# Side-chain swaps in an antibody against an HxlR-type protein

The target was an HTH hxlR-type domain-containing protein from Bacteroidota, where HTH stands for helix-turn-helix.

Target sequence: MKNSVCSLHATMELIGGKWKPLLLFHLLEGPQRSGVLQRMVPEISNKMFTQTMRELEHDQLLTRTVHAAVPPQVDYDLTTLGKSLAPILRDLDQWGKQFIS

The binder was an antibody Fv, which started as: VH: QVQLVQSGAEVKKPGASVKVSCKASGYSSKARRSNWMRQAPGQGLEWMGWIHIILGGPTYADKFQGRVTFTLDTSISTAYMELSRLRSDDTAVYYCARERFLSGEYAAIDIWGQGTLVTVSS VL: DVVMTQSPLSLPVTLGQPASISCRSSQSLLVVDGFTDLHWYLQKPGQSPQLLIYEVSNRFSGVPDRFSGSGSGTDFTLKISRVEAEDVGVYYCMQSKQTPYTFGQGTKLEIK

The site was mostly helical. It offered acidic residues (E13, E55, D59), basic ones (K20, R54 and, on a strand, R64), the ring of H58, and hydrophobic patches around L14, L81 and V66.

Binder residues are labelled VH or VL, and unlabelled residues belong to the target. Numbering is sequential along each chain and follows no antibody scheme. Each trial made a swap in the baseline, the best design up to that point. All structures and outcomes were computed from predicted interfaces, and none was measured.

## 1. VL D37S

By the model, VL D37S in CDR-L1 left the design about as likely to bind, so the baseline stayed. The aspartate had formed a salt bridge with R54, which serine only grazed. Elsewhere, VL D33 gained a salt bridge with R64, VH R33 a hydrogen bond to H58, and VH R32 packing against D59. These gains may have offset the loss.

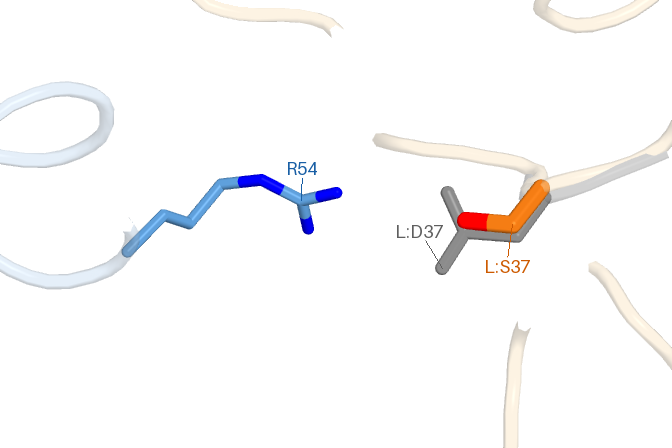
VL D37S beside R54, with the old side chain gray, the new one orange and the target residue blue. Here and below, any dashes link polar atoms that lie close in one sampled model; some don't hold up in repeat predictions, and the text doesn't count them.

## 2. VL V31D

The CDR-L1 swap VL V31D made the design more likely to bind in the model, and it entered the baseline. Valine had only brushed R64, whereas aspartate formed a salt bridge with it, as did nearby VL D33. Giving this arginine acidic partners apparently outweighed the losses elsewhere: the VH G104 backbone hydrogen bond to Q51, the VH E105 salt bridge with K47, and VL V32's contact with V74.

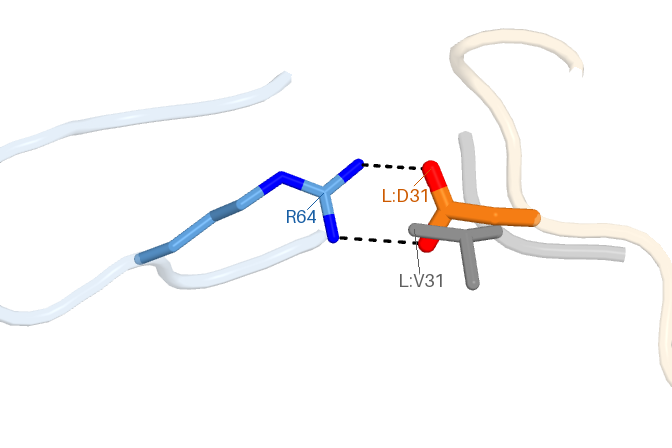
VL V31D next to target R64.

## 3. VH R33Q

With VH R33Q in CDR-H1, predicted binding became less likely, and arginine was kept. Its long side chain had lain against H58, while glutamine made a hydrogen bond to that residue's backbone. The new bond seemed to be worth less than the packing it replaced.

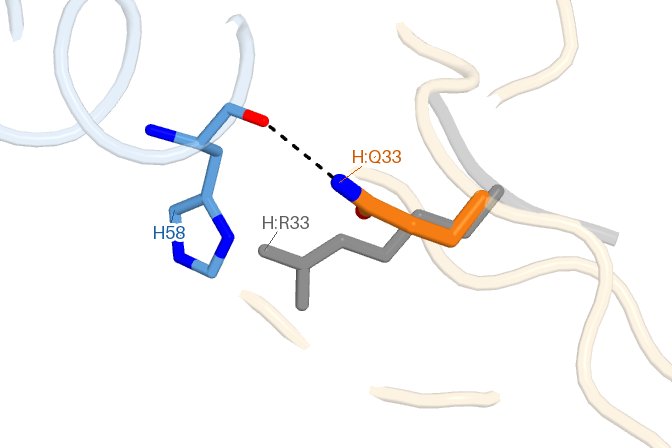
VH R33Q alongside target H58.

## 4. VH F101R

The model rated VH F101R, in CDR-H3, far less likely to bind, and the swap was dropped. Phenylalanine had nestled against R54, E55 and H58. The variant could not be placed on the target with confidence, so its contacts were unknown. A flexible, positive side chain was plausibly a poor substitute for a flat hydrophobic ring, especially beside the positive R54.

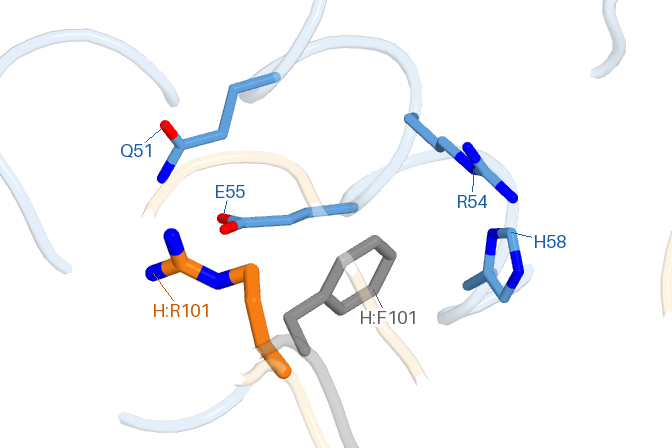
VH F101R laid onto the earlier design's pose, with target Q51, R54, E55 and H58.

## 5. VH A107I

VH A107I, also in CDR-H3, raised the predicted likelihood of binding and was carried forward. Alanine had lightly touched R54 and H58, and isoleucine held no steady target contact, so direct contacts did not explain the gain. However, neighbouring VH Y106 now leaned on R54, while VH E105 left Q51 and VH K30 approached the like-charged K20. The bulkier, branched side chain may have helped indirectly by shaping the loop.

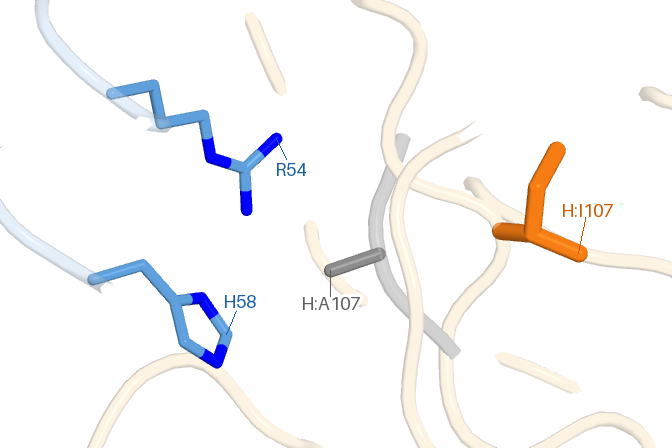
VH A107I near target R54 and H58.

## 6. VH H52R

After the CDR-H2 swap VH H52R, the design was far less likely to bind by the model, and histidine stayed. Its hydrogen bond to D59 gave way to an arginine that hydrogen-bonded to Q60 and rested against it. VH L55 lost Q60 and picked up L14. Arginine can look like a natural partner for a nearby aspartate, but here it was probably too long to take over the bond to D59.

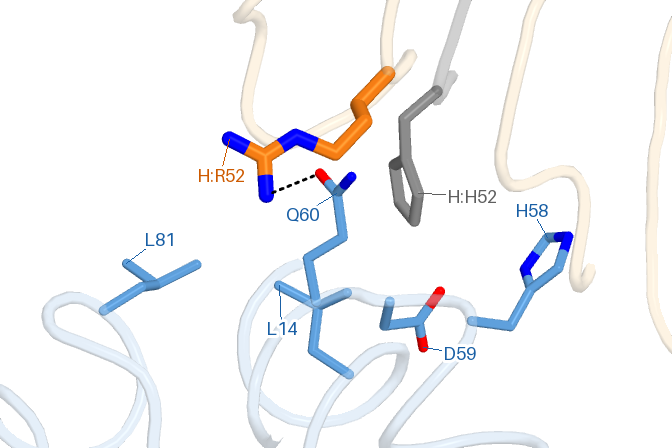
VH H52R among target L14, H58, D59, Q60 and L81.

## 7. VL F35K

VL F35K in CDR-L1 lowered the modelled chance of binding and was set aside. Lysine lay against T50 and R54, as phenylalanine had, but brought a positive charge toward the arginine in place of an aromatic face. VH Y106 also lost R54, and VL D33 lost its salt bridge with R64. Gains elsewhere, including a salt bridge from VL D31 to R54, apparently did not compensate.

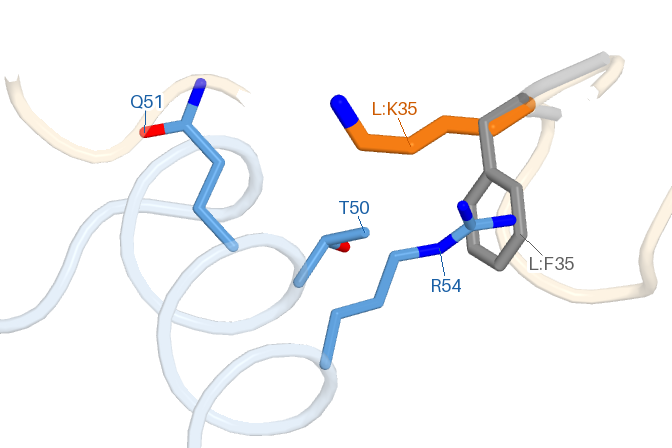
VL F35K with target T50, Q51 and R54.

## 8. VH K30T

The model found binding about equally likely with VH K30T in CDR-H1, leaving the baseline unchanged. Lysine had formed a salt bridge with E55 while sitting close to the positive K20. Threonine had no lasting target contact, and VH R32 stopped packing against D59. Removing an attraction and a repulsion together may have roughly cancelled out.

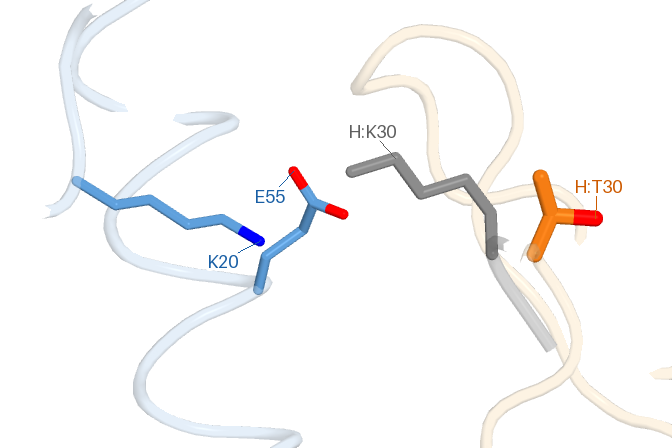
VH K30T near target K20 and E55.

## 9. VH S29F

One position earlier, VH S29F made little difference to the predicted likelihood of binding and was not adopted. Serine and phenylalanine both merely skimmed E13, so the large ring seemed to find no useful surface. VH K30 was no longer close to K20, but this brought no evident benefit.

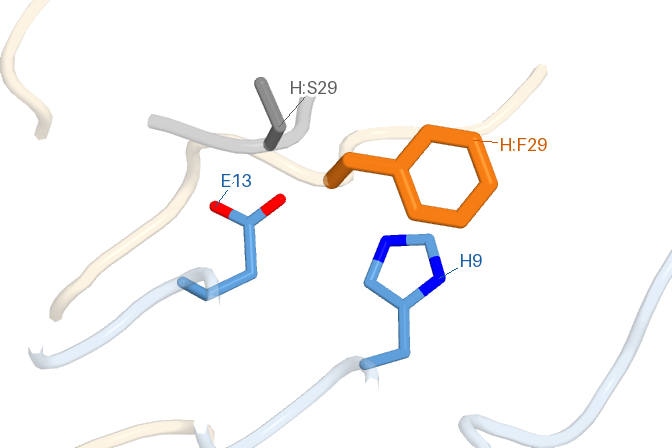
VH S29F beside target H9 and E13.

## 10. VL D31L

VL D31L left the design less likely to bind, according to the model, so aspartate remained. The salt bridge from this position to R64 vanished, and leucine made only glancing contact, much as valine had. New packing of VL V32 against V74 and VL F35 against Q51 did not make up the difference. Together, the three residues tried here suggested that negative charge mattered more than hydrophobic bulk.

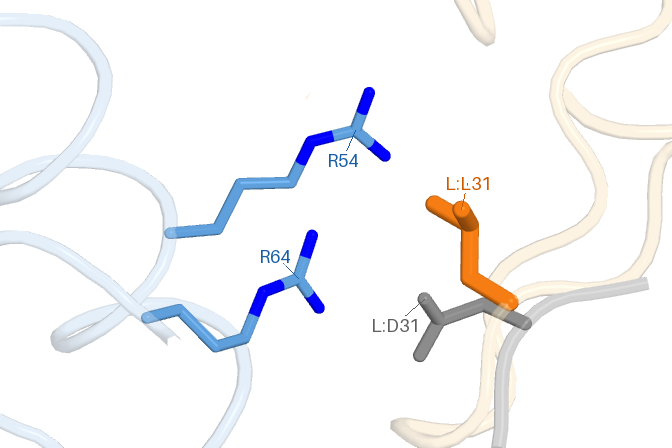
VL D31L with target R54 and R64.

## 11. VH R33N

Back in CDR-H1, VH R33N reduced the computed likelihood of binding and was discarded. In this baseline, arginine both hydrogen-bonded to H58 and lay against it, while asparagine kept only a hydrogen bond. As with glutamine, a shorter, neutral amide lost the packing, which suggested that arginine's reach and broad, flat end were useful here.

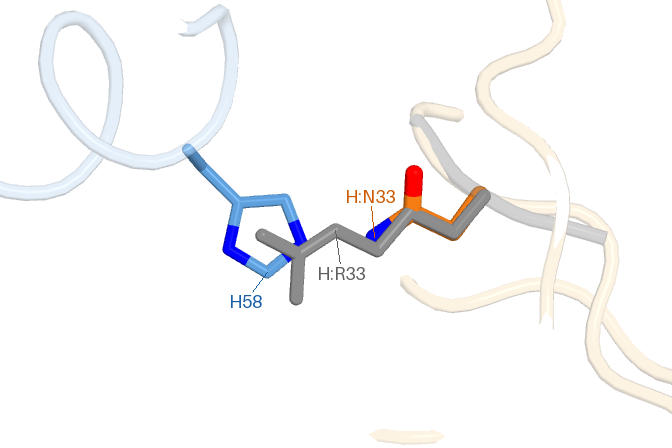
VH R33N next to target H58.

## 12. VH L55I

With VH L55I in CDR-H2, the model judged the design more likely to bind, and it became the baseline. Leucine had rested against Q60 and L81. Isoleucine kept these contacts and added L14 and D59. The two side chains are the same size, but isoleucine branches closer to the backbone, a shape that seemed to fit this partly hydrophobic patch more snugly.

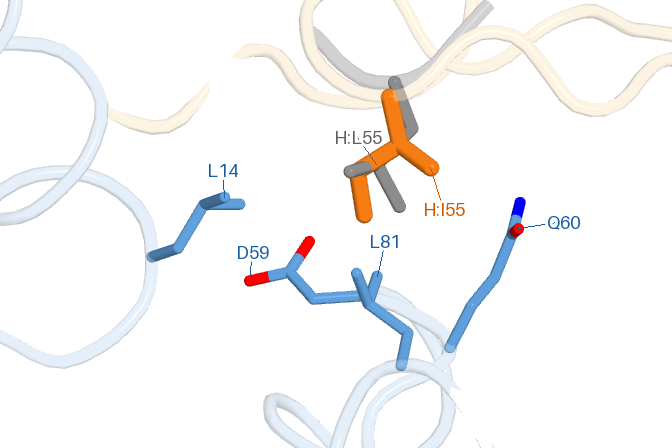
VH L55I among target L14, D59, Q60 and L81.

## 13. VH S103M

The CDR-H3 swap VH S103M was neither clearly more nor less likely to bind in the model, so serine stayed. It had scarcely reached Q51, and methionine found no consistent partner. The added hydrophobic length presumably had no target surface to cover.

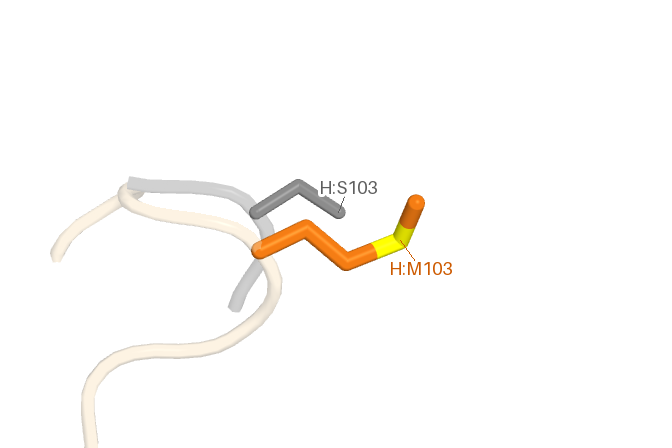
VH S103M, with no target residue close enough to be drawn.

## 14. VH K30A

VH K30A left the predicted chance of binding essentially level, and the baseline held. By now the lysine only brushed E13, and alanine had no stable contact. Taken with the threonine result, this suggested that the lysine made little net contribution.

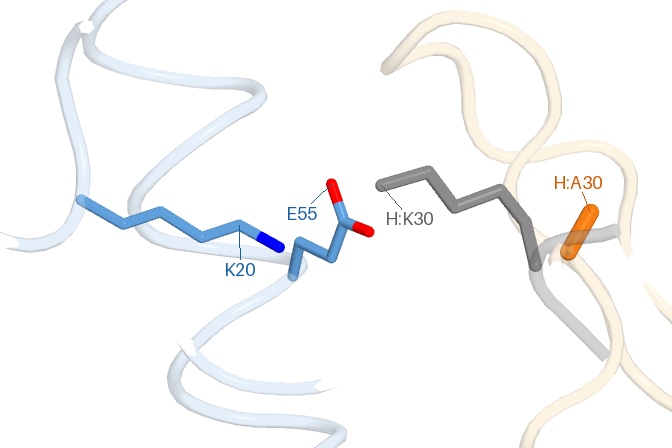
VH K30A with target K20 and E55.

## 15. VH Y106E

For VH Y106E in CDR-H3, the prediction was a design less likely to bind, and tyrosine was retained. It had pressed against R54 and H58, whereas glutamate held no steady contact, despite having the opposite charge to R54. VH F101 also lost its packing against R54. New contacts from VH E105 to Q51 and R54, and from VH I107 to H58, seemed unable to replace the aromatic packing.

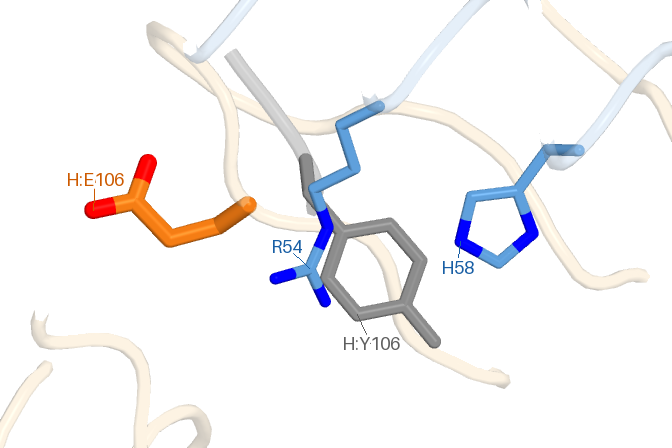
VH Y106E beside target R54 and H58.

## 16. VH Y27F

VH Y27F in CDR-H1 was about as likely to bind as the baseline, by the model, and was not kept. Tyrosine had made marginal contact with E13, which faded once its hydroxyl was removed. VH R32 also lost its hydrogen bond to the E13 backbone, at no apparent cost.

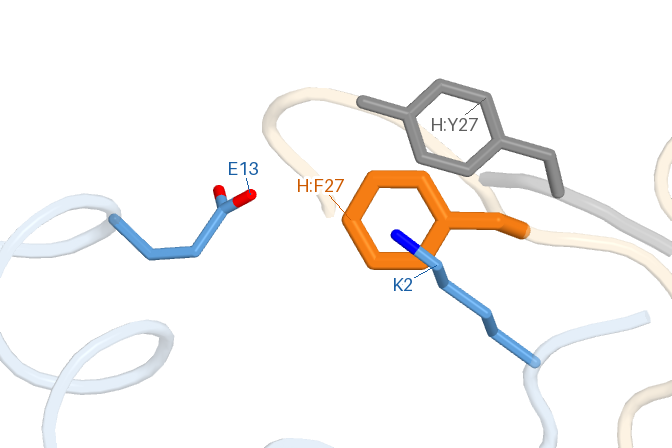
VH Y27F near target K2 and E13.

## The final design and what the target wants

The best design combined VL V31D + VH A107I + VH L55I. By the model it was far more likely to bind than the start, although its interface was predicted with only moderate confidence.

Final sequence: VH: QVQLVQSGAEVKKPGASVKVSCKASGYSSKARRSNWMRQAPGQGLEWMGWIHIIIGGPTYADKFQGRVTFTLDTSISTAYMELSRLRSDDTAVYYCARERFLSGEYIAIDIWGQGTLVTVSS VL: DVVMTQSPLSLPVTLGQPASISCRSSQSLLDVDGFTDLHWYLQKPGQSPQLLIYEVSNRFSGVPDRFSGSGSGTDFTLKISRVEAEDVGVYYCMQSKQTPYTFGQGTKLEIK

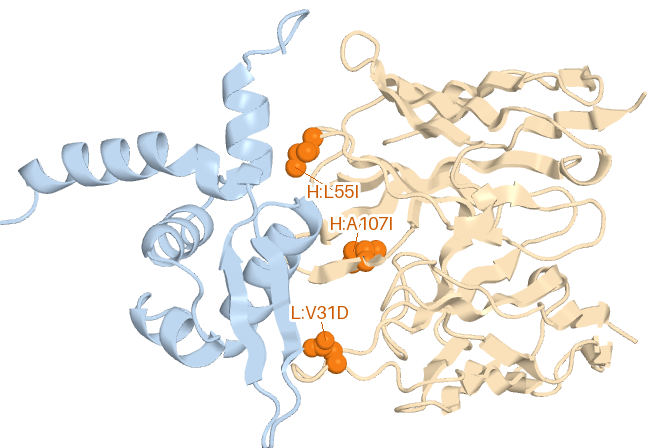
The whole final complex, with the target pale blue, the binder pale orange and the side chains that differ from the start as orange spheres.

Around R54, the predictions favored aromatic side chains: VH F101 and VH Y106, which also met H58, and VL F35, which also met T50. They favored an acid at VL 31, joining VL D33 opposite R64. VL D37 and VL E55 formed salt bridges with R54, although the former appeared dispensable in the starting design.

Along H58 to Q60, the predicted preferences were a long arginine at VH 33, a compact, hydrogen-bonding histidine at VH 52, and isoleucine over leucine at VH 55. Isoleucine also outdid alanine at VH 107, perhaps by supporting the loop. VH R32 bridged E13 and D59, and VH I54 lay against E13 and L14, but neither was varied. Swaps at the peripheral VH positions 27, 29, 30 and 103 mattered little.

The predictions argued against trading the interface's aromatic rings for charged side chains, shortening VH 33 to an amide, putting arginine at VH 52, or facing R64 with a hydrophobic residue at VL 31.